Designing a nanobody against PhnB

The surface covered by the binder was a patch of beta strands rich in methionine and aromatic side chains, together with a tyrosine on a helix and two proline-containing loops. It belonged to the PhnB protein from Rhodobacterales, and the sequence used may be just one domain of that protein. All structures and outcomes here were computed predictions, and none was tested by experiment.

Target sequence: MSFTPYIFFDGNCSDAIDFYAEVFGADNVMKMPYSEAPPDVGLPPSESRFMHAQINVGDTVLMCSDNPEGAPSMPQSGFAVAHETKTVEDAKEKFAKLLDGGEVTMPFEPTFFSTGFGMLKDKFGTHWMIMVAEAPAQD

Starting nanobody (VHH) sequence: QVQLQESGGGLVQAGGSLRLSCAVSGISSIILIEYWYRQAPGKQRELVAIIFLQGYTKYADSAKGRFTISRDNTKNTVYLQMDNLKPEDTAVYYCNALTPLGNYWGQGTQVTVSS

The predicted pose of the binder on its target:
């Protein structure tokens, strides 16, 4: 069982999904611009806004789209995407890559529940939790 | 296979109301955009209403203020509520669903508005 995030952007979905594809090492990227939709009344075709985009990373999917032109724009709020890694090294690398142009909201550090946990807001406005799996140092 | 089935058409007096339904079955992907179109005798098919994945709606000028598109995700069904109907609304009404995998049309339902 899995849960798939679907993130709404307001014009930068394509740049965001490419960024995530690089950070997470996506197996494939799919983008579907509004210009490929059937013509509609009052909306010009757009090659820069996307009605759907997604990446596949292993067995998981991250999806996004841009709001259609004319729709109210609402900043992302009230959620974060959690990404779990097997190693601290992998978590540190992804945290650093996601942080490019963004801001730290909780520094990446060991905690009582994880050998590495941190939170950030990326340059596209998406909040992330990056954590190492719950099996602390055992030998 | 994907199937779109319109229903709710019929004969109605001017000033009356009808609610069209479009039931979608056989779909295995997210529906990005849903449309209602209509085609009157001797005229080209025209867009009536749009509903986007995010729930934003748009209407043709001829439908604004009288028609409402809506969606019931639990039934995978889209509706067109048509109020204050006019003889000019007489047409075959079609639904259309756009997905990442394809663009699908229903067979149409006849709406006839009498004076």
């Amino acid at each position: 069982m899995s849960f798939t995030p679907y993130i709404f952007f307001d014009g930068n979905c394509s740049d965001a999904i490419d960024f995530y594809a690089e950070v997470f090492g996506a197996d494939n990227v799919m983008k579907m611009p509004y210009s490929e939709a059937p013509p509609d009344v009052g909306l010009p075709p757009s090659e820069s806004r996307f009605m759907h985009a997604q990446i596949n990373v292993g067995d998981t999917v991250l999806m996004c789209s841009d709001n259609p032109e004319g729709a109210p724009s609402m900043p992302q709020s009230g959620f974060a995407v959690a990404h779990e890694t097997k190693t601290v090294e992998d978590a540190k690398e992804k945290f650093a890559k996601l942080l490019d142009g963004g801001e730290v909201t909780m520094p990446f550090e060991p905690t009582f529940f994880s050998t590495g946990f941190g939170m950030l807001k990326d340059k596209f406005g998406t909040h992330w939790m990056i954590m190492v799996a719950e099996a602390p140092a055992q030998d | 296979q994907v199937q779109l089935q319109e229903s709710g058409g019929g004969l109605v007096q001017a000033g009356g109301s009808l609610r069209l339904s479009c039931a979608v079955s056989g779909i295995s992907s997210i529906i990005l955009i849903e449309y209602w179109y209509r085609q009157a005798p001797g005229k080209q098919r025209e867009l009536v209403a749009i509903i986007f994945l995010q729930g934003y709606t748009k209407y043709a000028d001829s439908a604004k203020g009288r028609f409402t598109i809506s969606r019931d995700n639990t039934k995978n069904t889209v509706y067109l509520q048509m109020d204050n109907l006019k003889p000019e609304d007489t047409a075959v009404y079609y639904c259309n669903a756009l997905t990442p995998l394809g663009n699908y049309w229903g067979q149409g339902t006849q709406v006839t508005v009498s004076s």

Residues are numbered sequentially along each chain, not by an antibody scheme. The target's strands contributed Y6, F8, M30, M32, M51, H52, M63, S65 and D66, its helix contributed Y34, and its loops ran through A37 to L43 and N67 to P72. The binder's CDR1 and CDR3 lay mainly against the strands and the first loop, while CDR2 reached from the strands to both loops. Each step made one change to the parent, meaning the best design up to that point.

1. According to the prediction, L98V made the binder no better or worse at holding the target. In CDR3, L98 had packed against the target's A37 and M51. The shorter valine kept M51 and exchanged A37 for P38, while the binder's L32 and P100 lost touch with the target's M32 and M30, respectively. Either aliphatic side chain seemed adequate beside these nonpolar residues, and the parent kept its leucine.

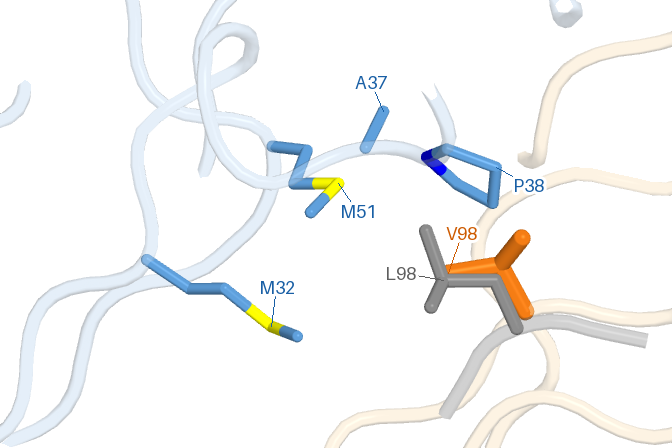
L98V near the target's M32, A37, P38 and M51, with the old side chain gray, the new one orange and target residues blue, as in all the close-ups. Dashes in these pictures mark polar contacts in a single prediction; the description keeps to bonds found in a majority of the models.

2. The L32F mutant was expected to bind much less avidly than the parent. L32, in CDR1, had rested on the target's strand residues M32 and H52, but with phenylalanine the complex could not be modelled with confidence. Both side chains are hydrophobic, so the likely difficulty was fitting a larger, rigid ring into the space that leucine occupied. The change was dropped.

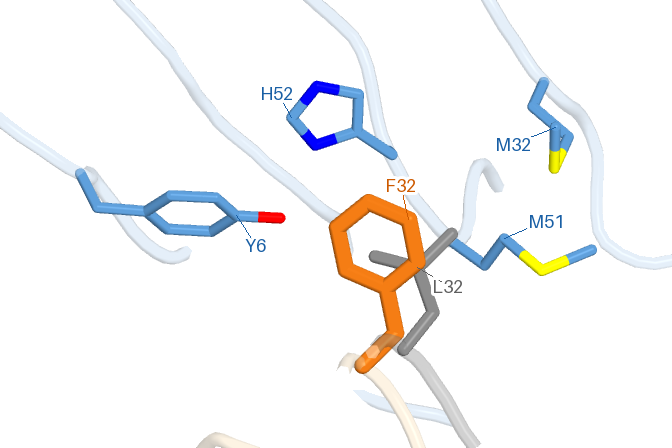
L32F with the target's Y6, M32, M51 and H52.

3. For L32D, the computed result was far weaker binding. Leucine's packing against the target's M32 and H52 gave way to no reliable binding arrangement. Aspartate is branched and not much smaller than leucine, but it is charged, and stripping water from a carboxylate beside a methionine would probably be costly. L32 stayed.

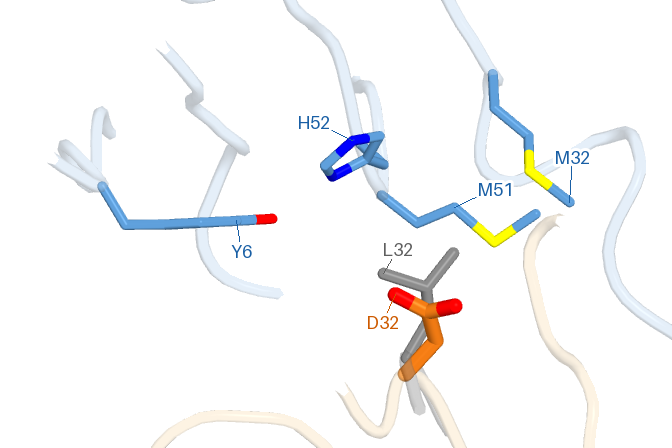
L32D, laid onto the parent's pose, with the target's Y6, M32, M51 and H52.

4. The prediction was that Y56R left the binder much worse at holding the target. Y56, in CDR2, had lain along the target's P68, G70, A71 and P72 and made a hydrogen bond to the backbone of G70. The arginine variant could not be placed with any certainty. A loop of prolines and small residues offers a good bed for a flat ring, which a flexible, charged chain presumably could not use as well. The tyrosine was retained.

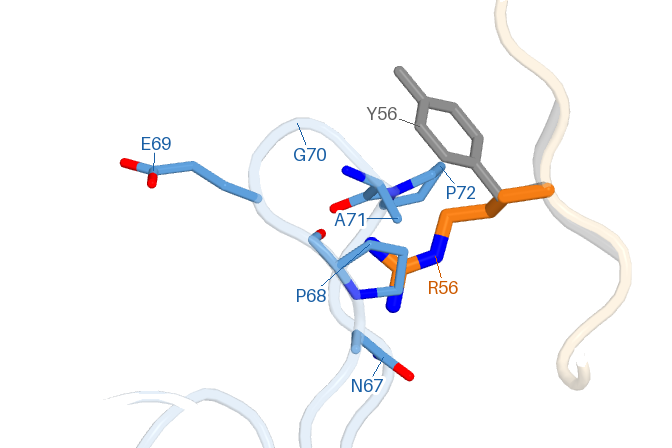
Y56R, laid onto the parent's pose, beside the target's loop from N67 to P72.

5. The F52Y mutant was expected to bind more avidly than the parent. F52, in CDR2, had packed against the target's Y34, L43 and P68. Tyrosine kept Y34 and P68, gave up L43 and added a hydrogen bond to the target's D40. Elsewhere, the binder's K58 moved from the target's L43 to V41, and its P100 lost contact with M30. The benefit plausibly came from keeping the ring while giving the nearby carboxylate a hydroxyl partner. This design became the parent.

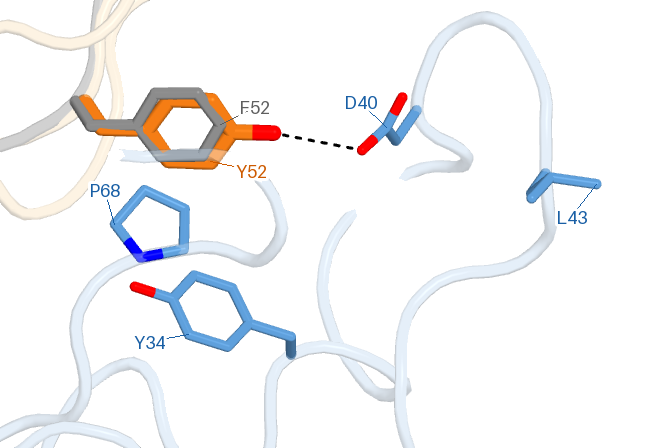
F52Y among the target's Y34, D40, L43 and P68.

6. Tighter binding was computed for P100V. At this CDR3 position, both proline and valine packed against the target's H52, and the new contact appeared elsewhere, between the binder's I30 and the target's M63. The local contacts therefore did not explain the gain. Removing proline's constraint on the backbone may have let the binder settle differently against the strands. V100 was carried forward alongside Y52.

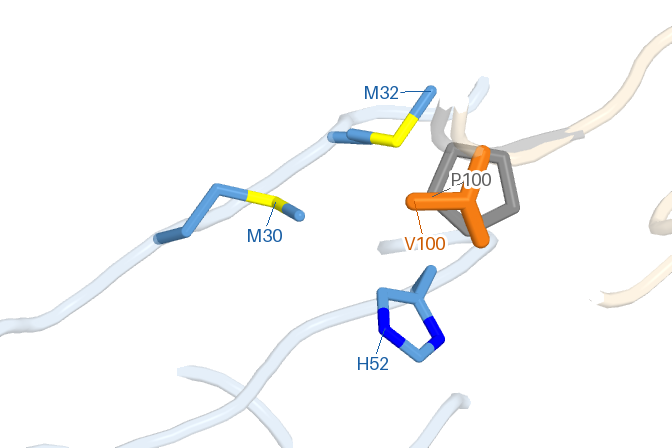
P100V with the target's M30, M32 and H52.

7. According to the prediction, L32R made the binder far worse at holding the target. In this parent, L32 nestled against the target's M32, M51 and H52, whereas arginine yielded no trustworthy model of the complex. With the aspartate result, this suggested that the largely nonpolar site accepted neither sign of charge, and arginine's length may have added crowding. The parent was unchanged.

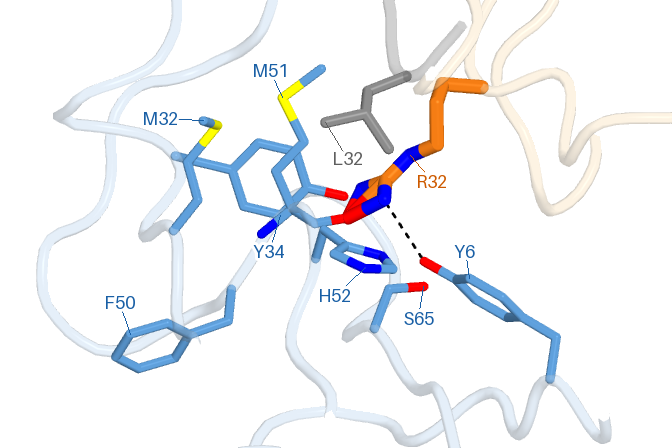
L32R with the target's Y6, M32, Y34, F50, M51, H52 and S65.

8. The Y52A mutant was expected to bind much less avidly than the parent. The binder's Y52 had packed against the target's Y34 and P68 and hydrogen-bonded to D40. With alanine, the binder's position on the target became uncertain. A methyl group can supply neither the ring surface nor the hydroxyl, so the change probably removed a link between the target's helix and both loops. It was discarded.

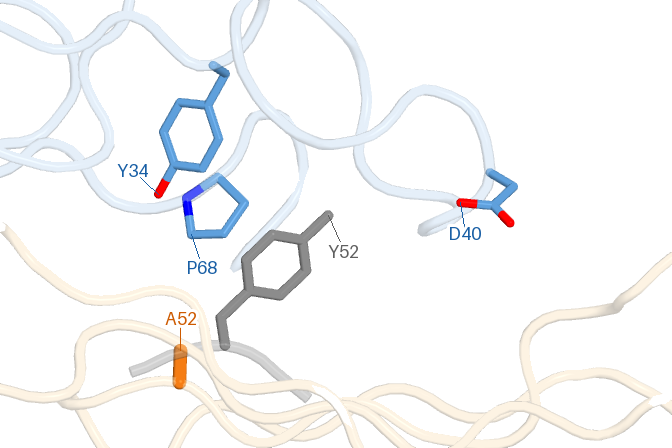
Y52A with the target's Y34, D40 and P68.

9. For L53I, the computed binding was essentially unaltered. L53, in CDR2, had packed against the target's Y6. Isoleucine only grazed Y6 and F8, while the neighboring binder residue Q54 gained contact with the target's N67. Close packing by this particular leucine appeared dispensable, or else the new contact made up for it. With no clear gain, L53 remained.

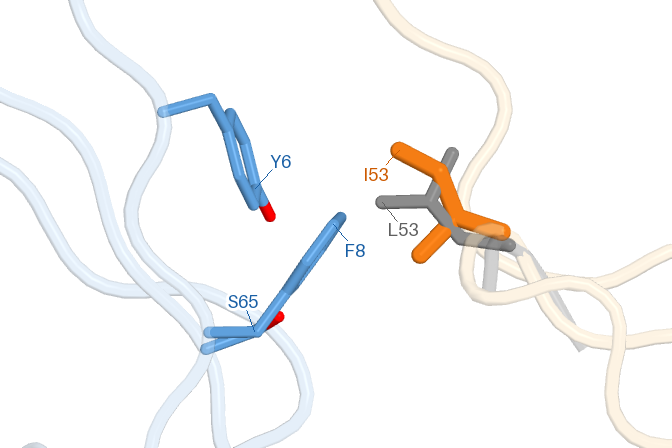
L53I near the target's Y6, F8 and S65.

10. L32F, now made in the parent carrying Y52 and V100, was predicted to leave the binder much worse at holding the target. Leucine had contacted the target's M32, M51 and H52, and phenylalanine again gave no dependable pose. The same result in two backgrounds strengthened the inference that this site selected for size and shape as well as hydrophobicity. Leucine was kept.

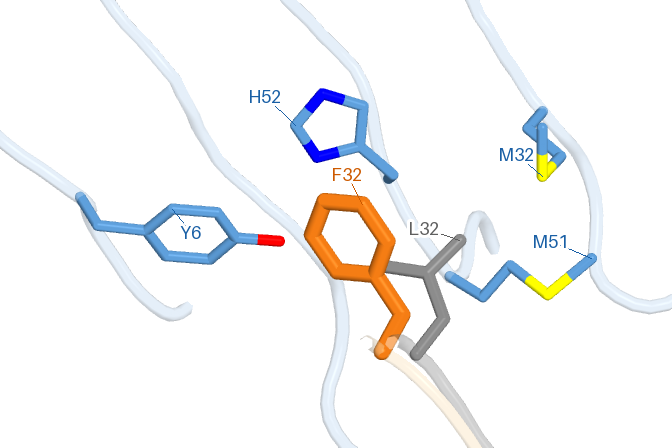
L32F in the later parent, with the target's Y6, M32, M51 and H52.

11. The N96F mutant was expected to bind more avidly than the parent. N96, at the base of CDR3, had made no consistent contact with the target. Phenylalanine reached the target's P38, which the binder's Y35 also touched. Aromatic rings pack well against proline, so the gain probably came from turning an unused polar position into additional nonpolar interface. F96 joined Y52 and V100 in the new parent.

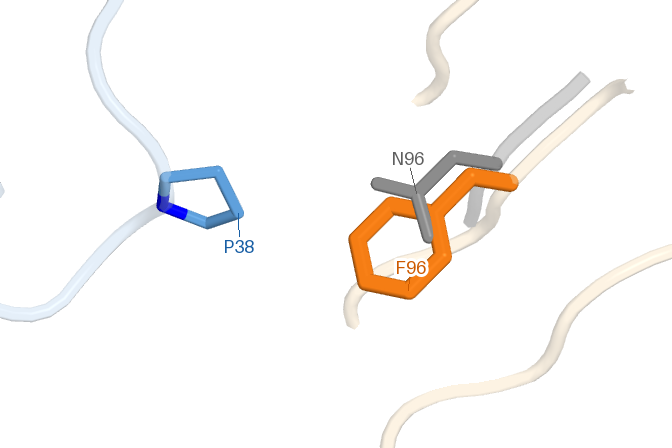
N96F beside the target's P38.

12. Far weaker binding was computed for Y52I. Isoleucine kept tyrosine's contact with the target's P68 but lost the packing on Y34 and the hydrogen bond to D40. The surrounding interface shifted too: the binder's L32, I33 and Y35 lost the target's M51, Y34 and P38, respectively. New contacts from the binder's I50 to the target's G42 and L43, and a hydrogen bond from its K58 to the G42 backbone, evidently did not compensate. Taken with phenylalanine and alanine, this implied that position 52 needed an aromatic ring, with the hydroxyl as a bonus. Y52 stayed.

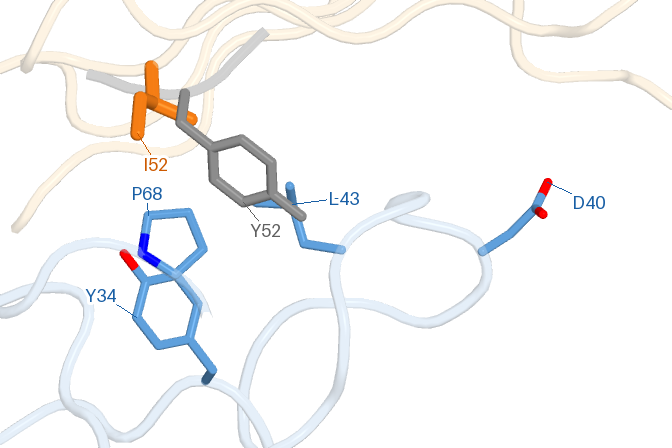
Y52I with the target's Y34, D40, L43 and P68.

13. According to the prediction, Y56W made the binder much worse at holding the target. Tryptophan covered the same target residues as tyrosine, P68, G70, A71 and P72, but lacked the hydrogen bond to the G70 backbone. The binder's K58 also gained contact with the target's L43. The lost bond or the bulkier ring may have been responsible, although the contacts alone hardly accounted for so large a drop. Since arginine had also fared badly, the loop seemed to favor tyrosine's particular pairing of ring and hydroxyl, and the parent kept it.

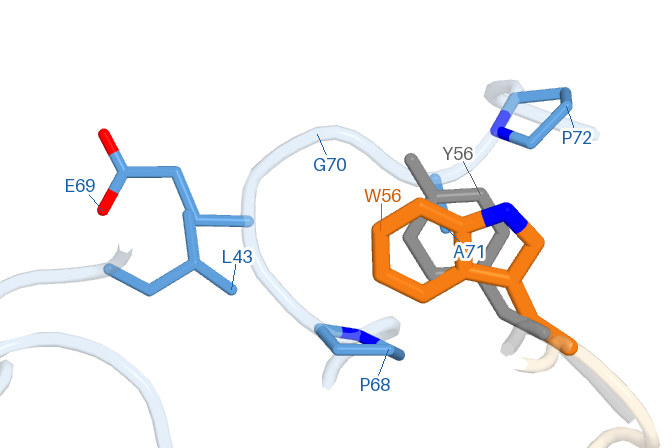
Y56W with the target's L43 and its loop from P68 to P72.

14. The K58V mutant was expected to bind less avidly than the parent. K58, in CDR2, had formed a salt bridge with the target's D40, packed against V41 and hydrogen-bonded to the backbone of E69. Valine did none of this and merely brushed the target's L43. Lysine's long chain and charged tip apparently let it engage both loops at once, which a short nonpolar side chain could not do. The change was not adopted.

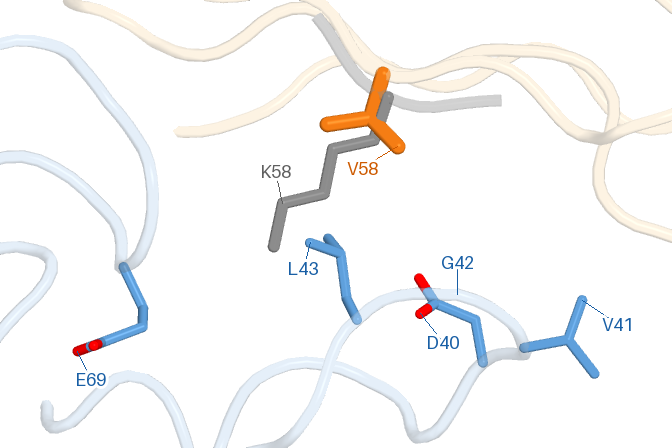
K58V with the target's D40, V41, G42, L43 and E69.

15. For L98V, made this time in the parent carrying Y52, F96 and V100, the computed binding was about the same. Valine kept leucine's contact with the target's M51 and lost A37. Meanwhile, the binder's Y35 gained a hydrogen bond to the target's P38 backbone, and its K58 gained packing against D40. As in the first step, the position seemed tolerant of a smaller aliphatic residue that still reached M51. L98 remained.

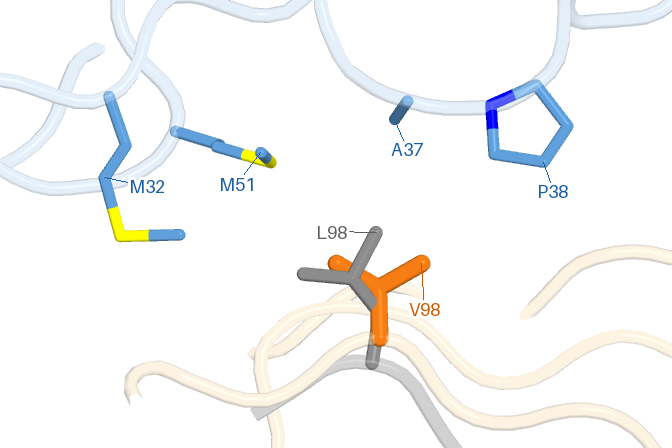
L98V in the later parent, with the target's M32, A37, P38 and M51.

16. The prediction for Y59H was a binder no better or worse at holding the target. Y59, in CDR2, had made only glancing contact with the target's V41, and histidine did likewise. A side chain at the rim of the interface probably had little to gain or lose from this exchange. The parent stood.

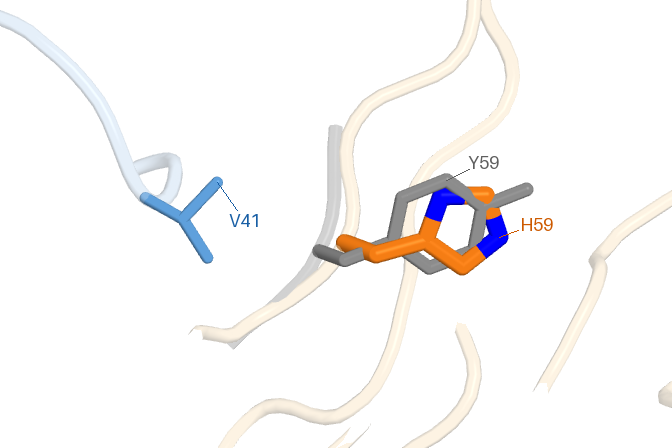
Y59H near the target's V41.

The best design overall carried F52Y, N96F and P100V. It was predicted to bind far better than the starting nanobody, although confidence in its modelled interface was only moderate.

Final sequence: QVQLQESGGGLVQAGGSLRLSCAVSGISSIILIEYWYRQAPGKQRELVAIIYLQGYTKYADSAKGRFTISRDNTKNTVYLQMDNLKPEDTAVYYCFALTVLGNYWGQGTQVTVSS

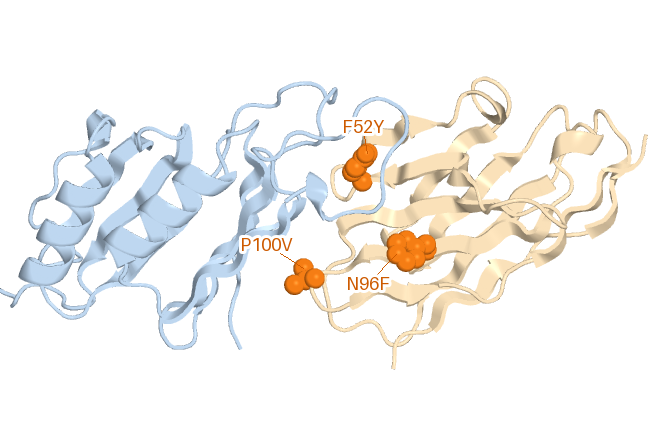
The whole final complex, with the target pale blue, the binder pale orange and the side chains that differ from the start as orange spheres.

The predictions favored a binder that held the target's strands with modestly sized nonpolar residues and its loops with aromatic rings and well-placed polar groups. Binder positions 32, 52 and 56 were the most sensitive. Position 32 called for leucine against the target's M32, M51 and H52. Position 52 needed an aromatic ring against the target's Y34 and P68, preferably tyrosine with its hydrogen bond to D40. Position 56 favored tyrosine along the target's P68 to P72 loop, bonded to the G70 backbone.

In support, the predictions preferred lysine at binder position 58 beside the target's D40, phenylalanine at 96 against P38, and valine over proline at 100 beside H52. Binder positions 53, 59 and 98 accepted the substitutions tried without clear benefit. Other contacts, such as the hydrogen bonds from the binder's Q54 to the target's S65 and D66 backbone, were never tested directly. The changes to avoid, on this computed evidence, were a charge or a bulky ring at 32, loss of the ring at 52, arginine or tryptophan at 56, and a short nonpolar replacement for the lysine at 58.